# A minibinder against a Patescibacteria NUDIX hydrolase

A tryptophan sits in a loop of the target, a NUDIX hydrolase from the Patescibacteria group, offering its broad aromatic ring to a 73-residue helical minibinder. All structures here are computed, and every change in binding is a model's prediction, not a measurement.

Target sequence: MTEDRFTLRASVHIFFMKDKDILLSLRKNISSDGQYSVVAGHLNGGETVTEAIIREAKEEVNVDIDSKDIEMKTVCHSYSKWNGQEFIQFYVICRKWQGELVNNEPDKCGEIKFCPVDSLPDNMVPYIRTAIEKVLSGVKYYEQGWNDDE

Starting binder sequence: GVEDYEEDEVNEFMMQMDNAGLKKEEVKAAYKAGNREEEVKKAVKKMGAVNPEKAEKMLHAILDDLIAEEEAQ

Folding the sequences together gives this model.
């Protein structure tokens, strides 16, 4: 860093959807092993949000997305009190892609599957369950983790 | 220490503690004042960690670092 300005992390979260079914990804890590999330990743720098979405789709589930098929939906400004870090989280819907969705990261993901949004598994990563609700209800922006009772 | 873990794994672990309703200052205070092994096991159980031994090791490292940072101020 050549300047002493505040920086924060950004991430992209991709809701692959067929009608009312959403693609879930079963996490394999210490903190959320056995919990479902979605295809997601950090911005690497030197790329746009759109480019990160396309890159993560290819890396995690081996599909190609045309940028015109990315529906930019919701931004969350989140704060973790434990690590003191802020995130800008982009949530998008993608209804069209090229290729067959496969689990392309088996050491990080136990399975991928489509689930109806009105019958999500009980073992969802909690912030992802919240994000699905916000996106599908048409919320364009929300904040999470800033207040003690959230 | 905490640097023995991948940064993204530590960050996700901390977010899961937030999501489980574990309050940083309460857990840190209980850890400092009580039986450290027992307090870590309680917190990890509340998180619902699938591999509790690994989670306990990481939480110990995190809490020790937080206490060390506090005492260096």
């Amino acid at each position: 860093m050549t300047e002493d300005r505040f920086t924060l992390r950004a991430s992209v979260h991709i809701f692959f959807m067929k009608d009312k079914d959403i693609l879930l990804s079963l996490r394999k890590n210490i903190s959320s092993d056995g919990q479902y999330s979605v295809v997601a990743g950090h911005l690497n720098g030197g790329e746009t949000v759109t480019e990160a979405i396309i890159r993560e789709a290819k890396e995690e589930v081996n599909v190609d997305i045309d940028s015109k098929d990315i529906e930019m939906k919701t931004v969350c400004h989140s704060y973790s009190k434990w690590n003191g870090q802020e995130f800008i989280q982009f949530y998008v819907i993608c209804r069209k892609w090229q290729g067959e969705l496969v689990n392309n990261e088996p050491d990080k993901c136990g399975e991928i599957k489509f689930c109806p949004v009105d019958s999500l598994p009980d073992n969802m990563v909690p912030y992802i369950r919240t994000a699905i609700e916000k996106v599908l209800s048409g919320v364009k922006y929300y904040e999470q983790g800033w207040n003690d009772d959230e | 220490g905490v640097e023995d873990y991948e940064e993204d794994e530590v960050n996700e672990f901390m977010m899961q503690m937030d999501n489980a309703g574990l309050k940083k200052e309460e857990v840190k205070a209980a850890y400092k004042a009580g039986n450290r092994e027992e307090e870590v096991k309680k917190a990890v159980k509340k998180m619902g960690a699938v591999n509790p031994e690994k989670a306990e090791k990481m939480l110990h490292a995190i809490l020790d670092d937080l206490i060390a940072e506090e005492e260096a101020q």

That tryptophan, the target's Trp82, meets binder helices 1, 2 and 4. Helix 1 also reaches the target's Arg9, Tyr127 and the loop from Asn29 to Asp33. Each trial makes substitutions in the template, the best binder so far.

## Helix 1 and the target's loops

Glu9Asp, in helix 1, leaves the design a stronger predicted binder. Glu9 packs against the target's Ile30, whereas the shorter Asp9 only grazes Asn29 and Ser31. Binder Tyr5 now lies against Ile30, and binder Lys54 leaves it for a salt bridge with the target's Asp33, so the benefit may come from neighbors rearranging. Asp9 enters the template.

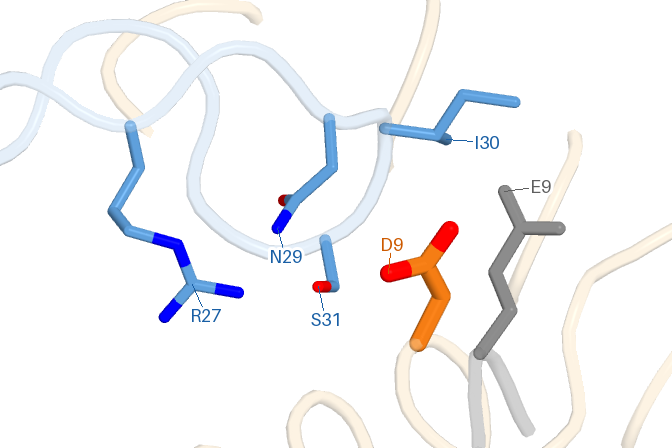
Glu9Asp beside the target's Arg27, Asn29, Ile30 and Ser31, with the old side chain gray, the new one orange and target residues blue. In every panel, a dashed line is a polar contact in that particular model; the text goes by what most predictions agree on, which may be fewer bonds.

The thing to know about Asp9Asn, paired with Leu22Lys in the loop after helix 1, is that it weakens the predicted interaction. Neutral Asn9 has no lasting target contact, while Lys22 keeps the backbone hydrogen bond to the target's Trp82. Either removing one charge or adding the other could be responsible.

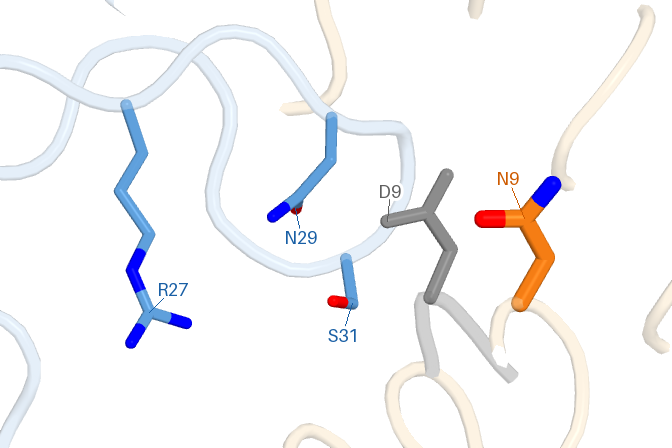
Asp9Asn near the target's Arg27, Asn29 and Ser31.

Carrying Met17Glu in helix 1, the binder is impaired in predicted binding. Both side chains pack on the target's Trp82, but a carboxylate is probably a poorer partner for the ring than a thioether. Binder Asp18 also loses its contacts with Trp82, and binder Asp8 its salt bridge to the target's Arg9.

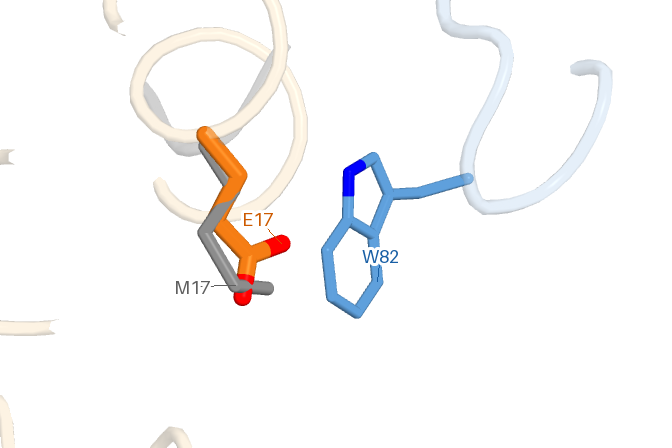
Met17Glu beside the target's Trp82.

In simulations of the complex, the Met14Trp variant is predicted to bind far less favorably than the template. Met14, in helix 1, fits against the target's Trp82 and Asn83; with tryptophan there, the model cannot place the binder reliably. A rigid double ring may be too bulky for a space that suits a flexible chain.

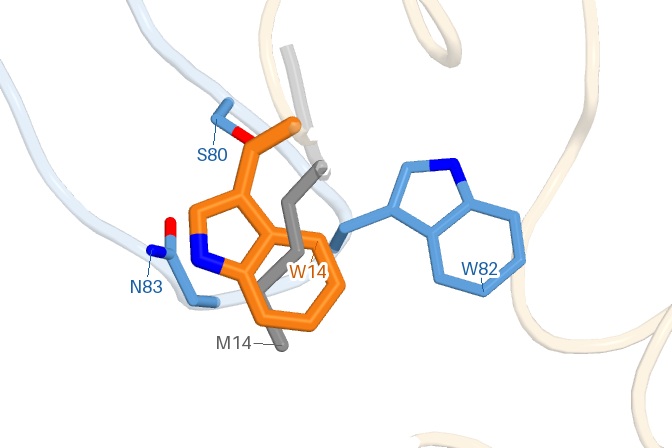
Met14Trp with the target's Ser80, Trp82 and Asn83.

Met15Ile in helix 1, with Leu59Gln in helix 4, leaves a much weaker predicted binder. Met15 packs on the target's Phe87 and Tyr127, while Leu59 has no persistent target contact. The variant's binding mode is uncertain. Branched isoleucine might fit the aromatic rings poorly, or polar glutamine might unsettle the binder's own packing.

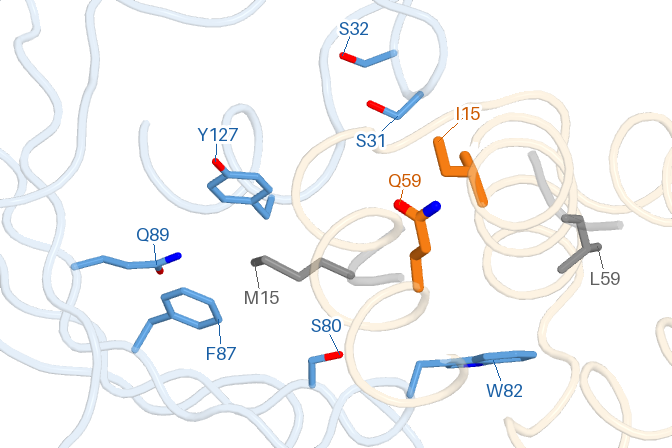
Met15Ile and Leu59Gln laid onto the template's pose, with target residues including Trp82, Phe87 and Tyr127.

Glu12Gln in helix 1, together with Leu22Val, weakens the modelled interaction. Glu12 forms a salt bridge with the target's Arg27, whereas uncharged Gln12 only brushes Asn29, Ser31 and Tyr127. Val22 retains the backbone bond to the target's Trp82. The lost charge pair is a plausible cause, though valine may contribute.

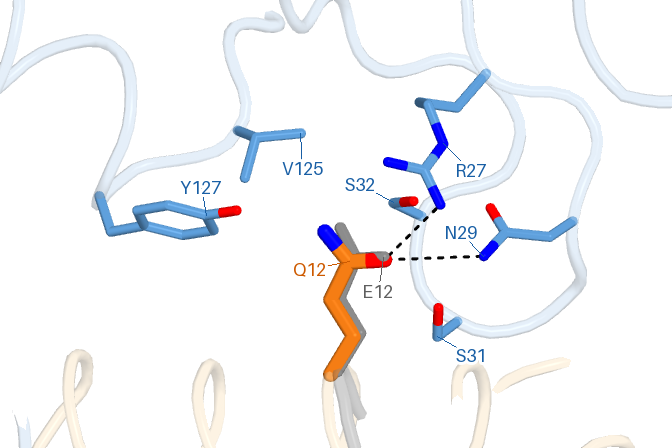
Glu12Gln among the target's Arg27, Asn29, Ser31 and Tyr127.

## Along the length of helix 1

Carrying Asp8Ser and Asn19Phe, at opposite ends of helix 1, the binder is greatly improved in predicted binding. Asp8 has a salt bridge to the target's Arg9 and a hydrogen bond to His42; Ser8 simply packs on His42. Asn19 hardly reaches the target's Pro126, Tyr127 and Gln144, but Phe19 packs against them all. Covering this partly nonpolar patch with a ring is the likelier source of the gain, although neither substitution is tested alone. Both join the template.

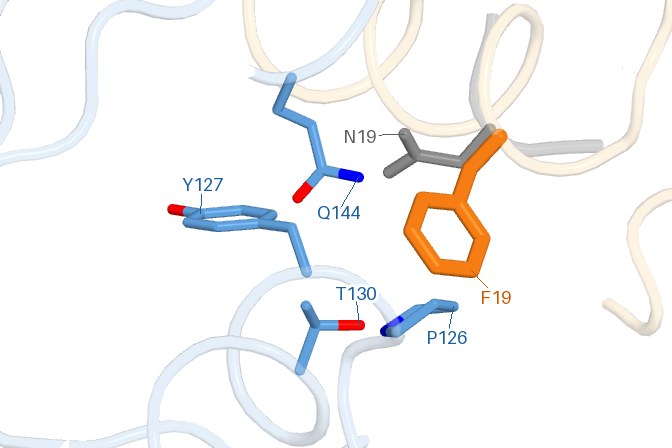
Asn19Phe with the target's Pro126, Tyr127, Thr130 and Gln144.

In simulations, the Phe13Trp variant is expected to bind far less favorably than this new template. Either ring packs on the target's Ser31, but binder Glu12 loses its hydrogen bond to that serine, and binder Met15 parts from the target's Tyr127. The larger ring may shift helix 1 out of position.

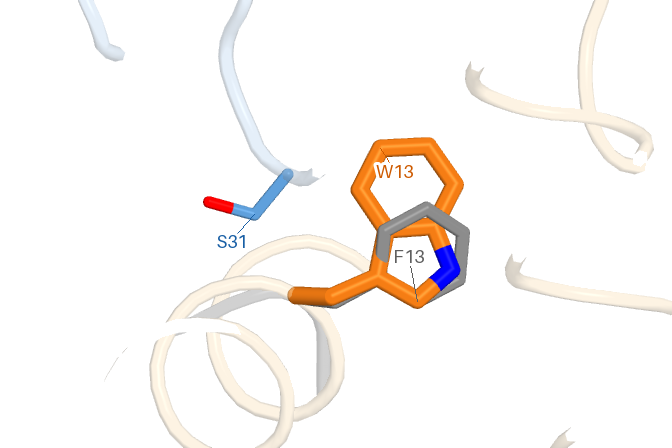
Phe13Trp beside the target's Ser31.

## The surface around the target's Ser31 and Asp33

Asp9Val, with Asn51Glu in the loop before helix 4, leaves a far weaker predicted binder. In this template, Asp9 packs on the target's Ile30 and hydrogen bonds to Ser31, while Asn51 packs on and hydrogen bonds to Asp33. Neither replacement holds a target contact. Valine's side chain cannot hydrogen bond, and glutamate is probably repelled by Asp33.

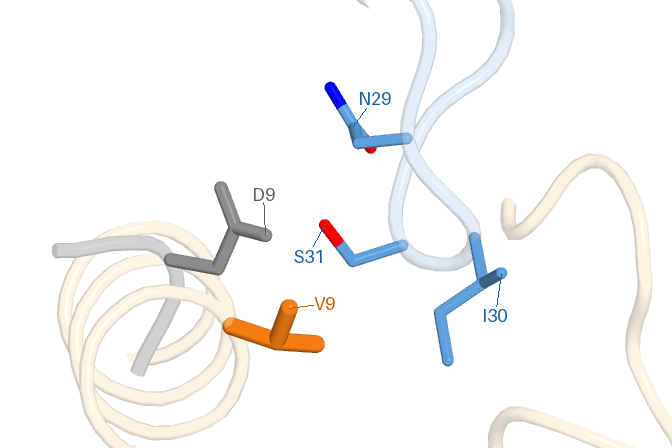
Asp9Val near the target's Asn29, Ile30 and Ser31.

Leu22Ile combined with Asn51His sharply weakens the predicted interaction. Ile22 keeps the backbone bond to the target's Trp82, and His51 still packs on and hydrogen bonds to Asp33. Binder Asp9 and Asn11 lose their packing on the target's Ile30 and Phe87, respectively, but contacts at the substituted positions do not explain so large a drop.

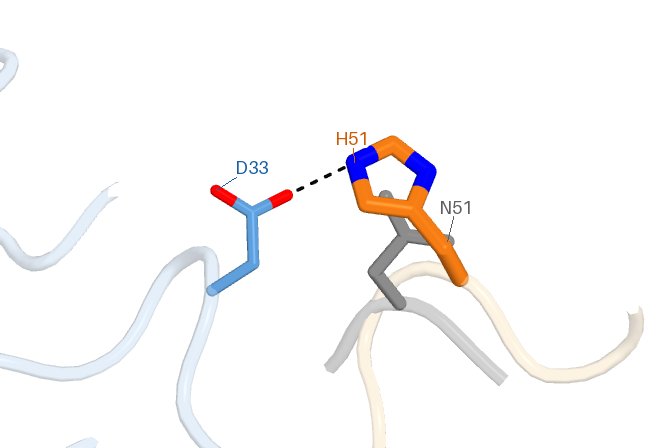
Asn51His beside the target's Asp33.

## Helix 2 and the face toward the target's Arg9

Carrying Lys28Val in helix 2, the binder is essentially unchanged in predicted binding. Neither side chain makes a lasting target contact, which probably explains the tolerance. The template keeps Lys28.

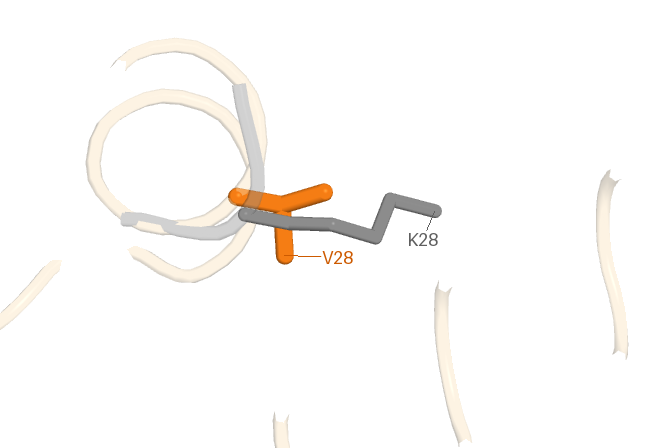
Lys28Val, with no target residue close enough to be drawn.

The variant with Asn11Asp in helix 1 and Val50Ser in the loop before helix 4 is predicted to bind less favorably than the template. Asp11 keeps asparagine's hydrogen bond to the target's Asn83 and its packing on Phe87, adding a salt bridge to Arg9. Ser50 packs on the target's Gly34, as valine does, and adds a bond to its backbone. The extra polar contacts may not repay the cost of removing water from these groups.

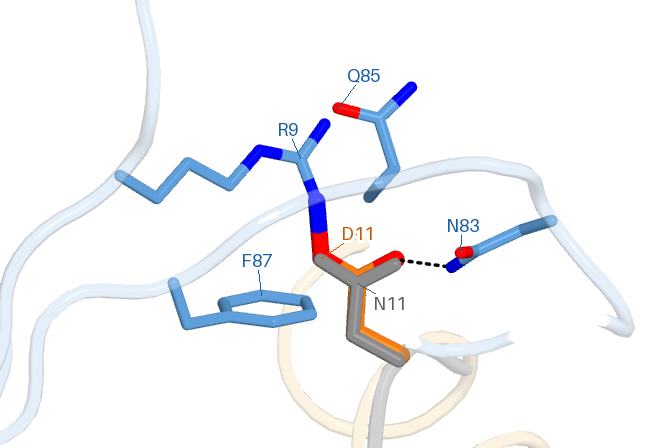
Asn11Asp among the target's Arg9, Asn83, Gln85 and Phe87.

Glu7Ala in helix 1 and Lys24Gly in helix 2 leave a much weaker predicted binder. Ala7 cannot form glutamate's salt bridge with the target's Arg9. Lys24 lies against the target's Trp82 and hydrogen bonds to its backbone, whereas Gly24 scarcely meets it. Both losses could matter, and glycine may also loosen the helix.

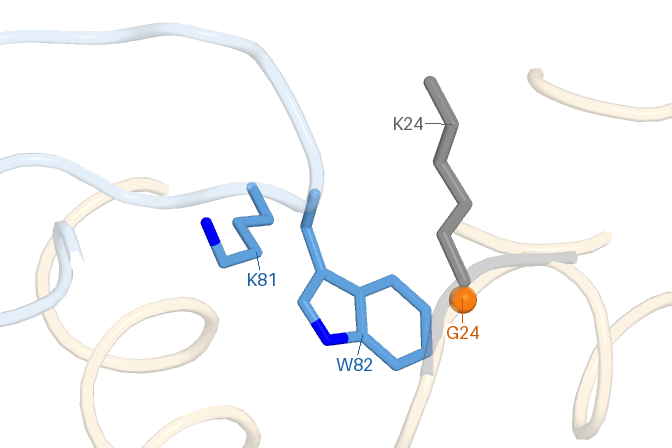
Lys24Gly near the target's Lys81 and Trp82.

## Helix 1 against the target's Ser80 and Tyr127

The thing to know about Ser8Asp with Asp18Asn, both in helix 1, is that the pair strengthens the predicted interaction. The restored Asp8 packs on the target's His42, as serine does. Asp18 hydrogen bonds to the target's Ser80 and the backbone of Lys81; Asn18 bonds to the backbones of Tyr79, Lys81 and Gly145. An amide can donate hydrogen bonds as well as accept them, which may suit this stretch, though its effect is not isolated. Binder Glu12 meanwhile trades the target's Arg27 for a hydrogen bond to Tyr127. Both substitutions are carried forward.

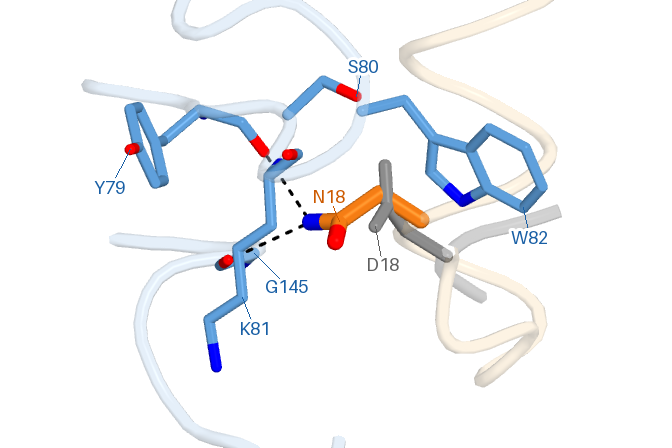
Asp18Asn with the target's Tyr79, Ser80, Lys81, Trp82 and Gly145.

Carrying Glu7Met and Phe13Leu in helix 1, the binder is impaired in predicted binding. Met7 gives up glutamate's packing and salt bridge with the target's Arg9. Leu13 still packs on the target's Ser31 but lacks Phe13's backbone hydrogen bond to it. Binder Met15 also moves from the target's Tyr127 toward Ser78, Tyr79 and Ser80, suggesting a shifted helix.

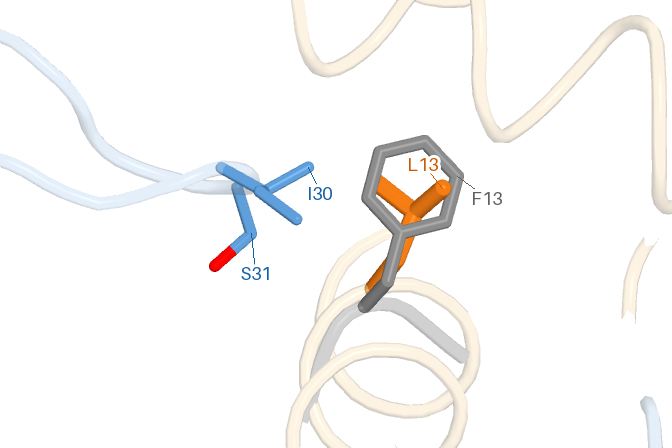
Phe13Leu beside the target's Ile30 and Ser31.

In simulations, the variant with Asp9Glu and Met15Phe is predicted to bind far less favorably than the template. Asp9 packs on the target's Ile30, which Glu9 only skims. Phe15 keeps methionine's contacts with the target's Phe87 and Tyr127 and adds Ser78, yet binder Glu7 and Asp8 lose the target's Arg9 and His42. The ring may push the helix away, and the return to Glu9 may add to the cost.

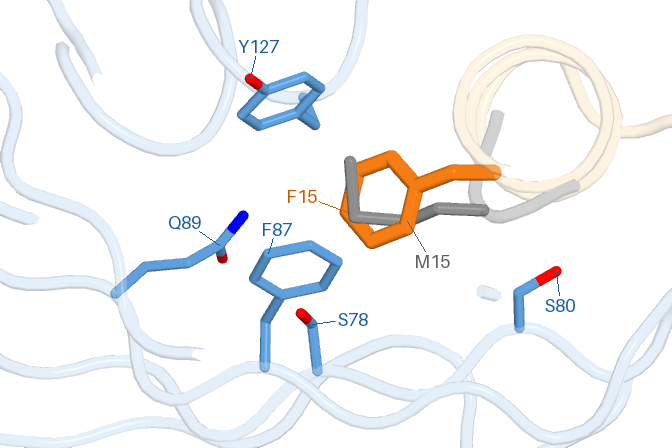
Met15Phe among the target's Ser78, Ser80, Phe87, Gln89 and Tyr127.

## What this target wants

The best design carries Glu9Asp, Asp18Asn and Asn19Phe. It has a confidently modelled interface and is predicted to bind far better than the starting design.

Best binder sequence: GVEDYEEDDVNEFMMQMNFAGLKKEEVKAAYKAGNREEEVKKAVKKMGAVNPEKAEKMLHAILDDLIAEEEAQ

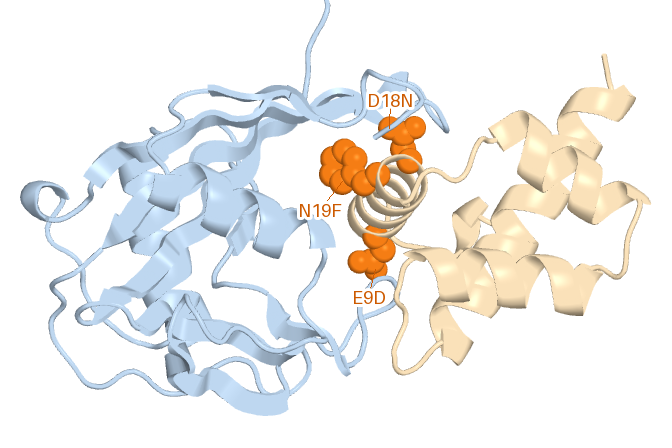
The whole final complex, with the target pale blue, the binder pale orange and side chains that differ from the start as orange spheres.

The predictions favor a largely nonpolar cradle for the target's Trp82, built from binder Met14, Met17, Leu22, Val27, Ile62, Leu63 and Leu66 along with Lys24. They also favor flexible Met15 against the target's Phe87 and Tyr127, aromatic Phe19 beside Tyr127, and Phe13 on Ser31.

Among polar binder positions, the predictions favor a short acid at 9, glutamate at 7 for the target's Arg9, and glutamate at 12 near Tyr127. Neutral amides are preferred at 11, 18 and 51, facing the target's Asn83, the backbone around Ser80, and Asp33, respectively. Apart from positions 9, 13, 14 and 17, these preferences rest on paired substitutions or modelled contacts alone and are less certain.

The predictions argue against tryptophan at binder positions 13 and 14 and an acid at 17. More tentatively, they disfavor a ring or branched chain at 15, an acid at 51, and replacing Glu7, Leu22 or Lys24. Added contacts do not by themselves improve predicted binding, especially when helix 1 loses its hold elsewhere.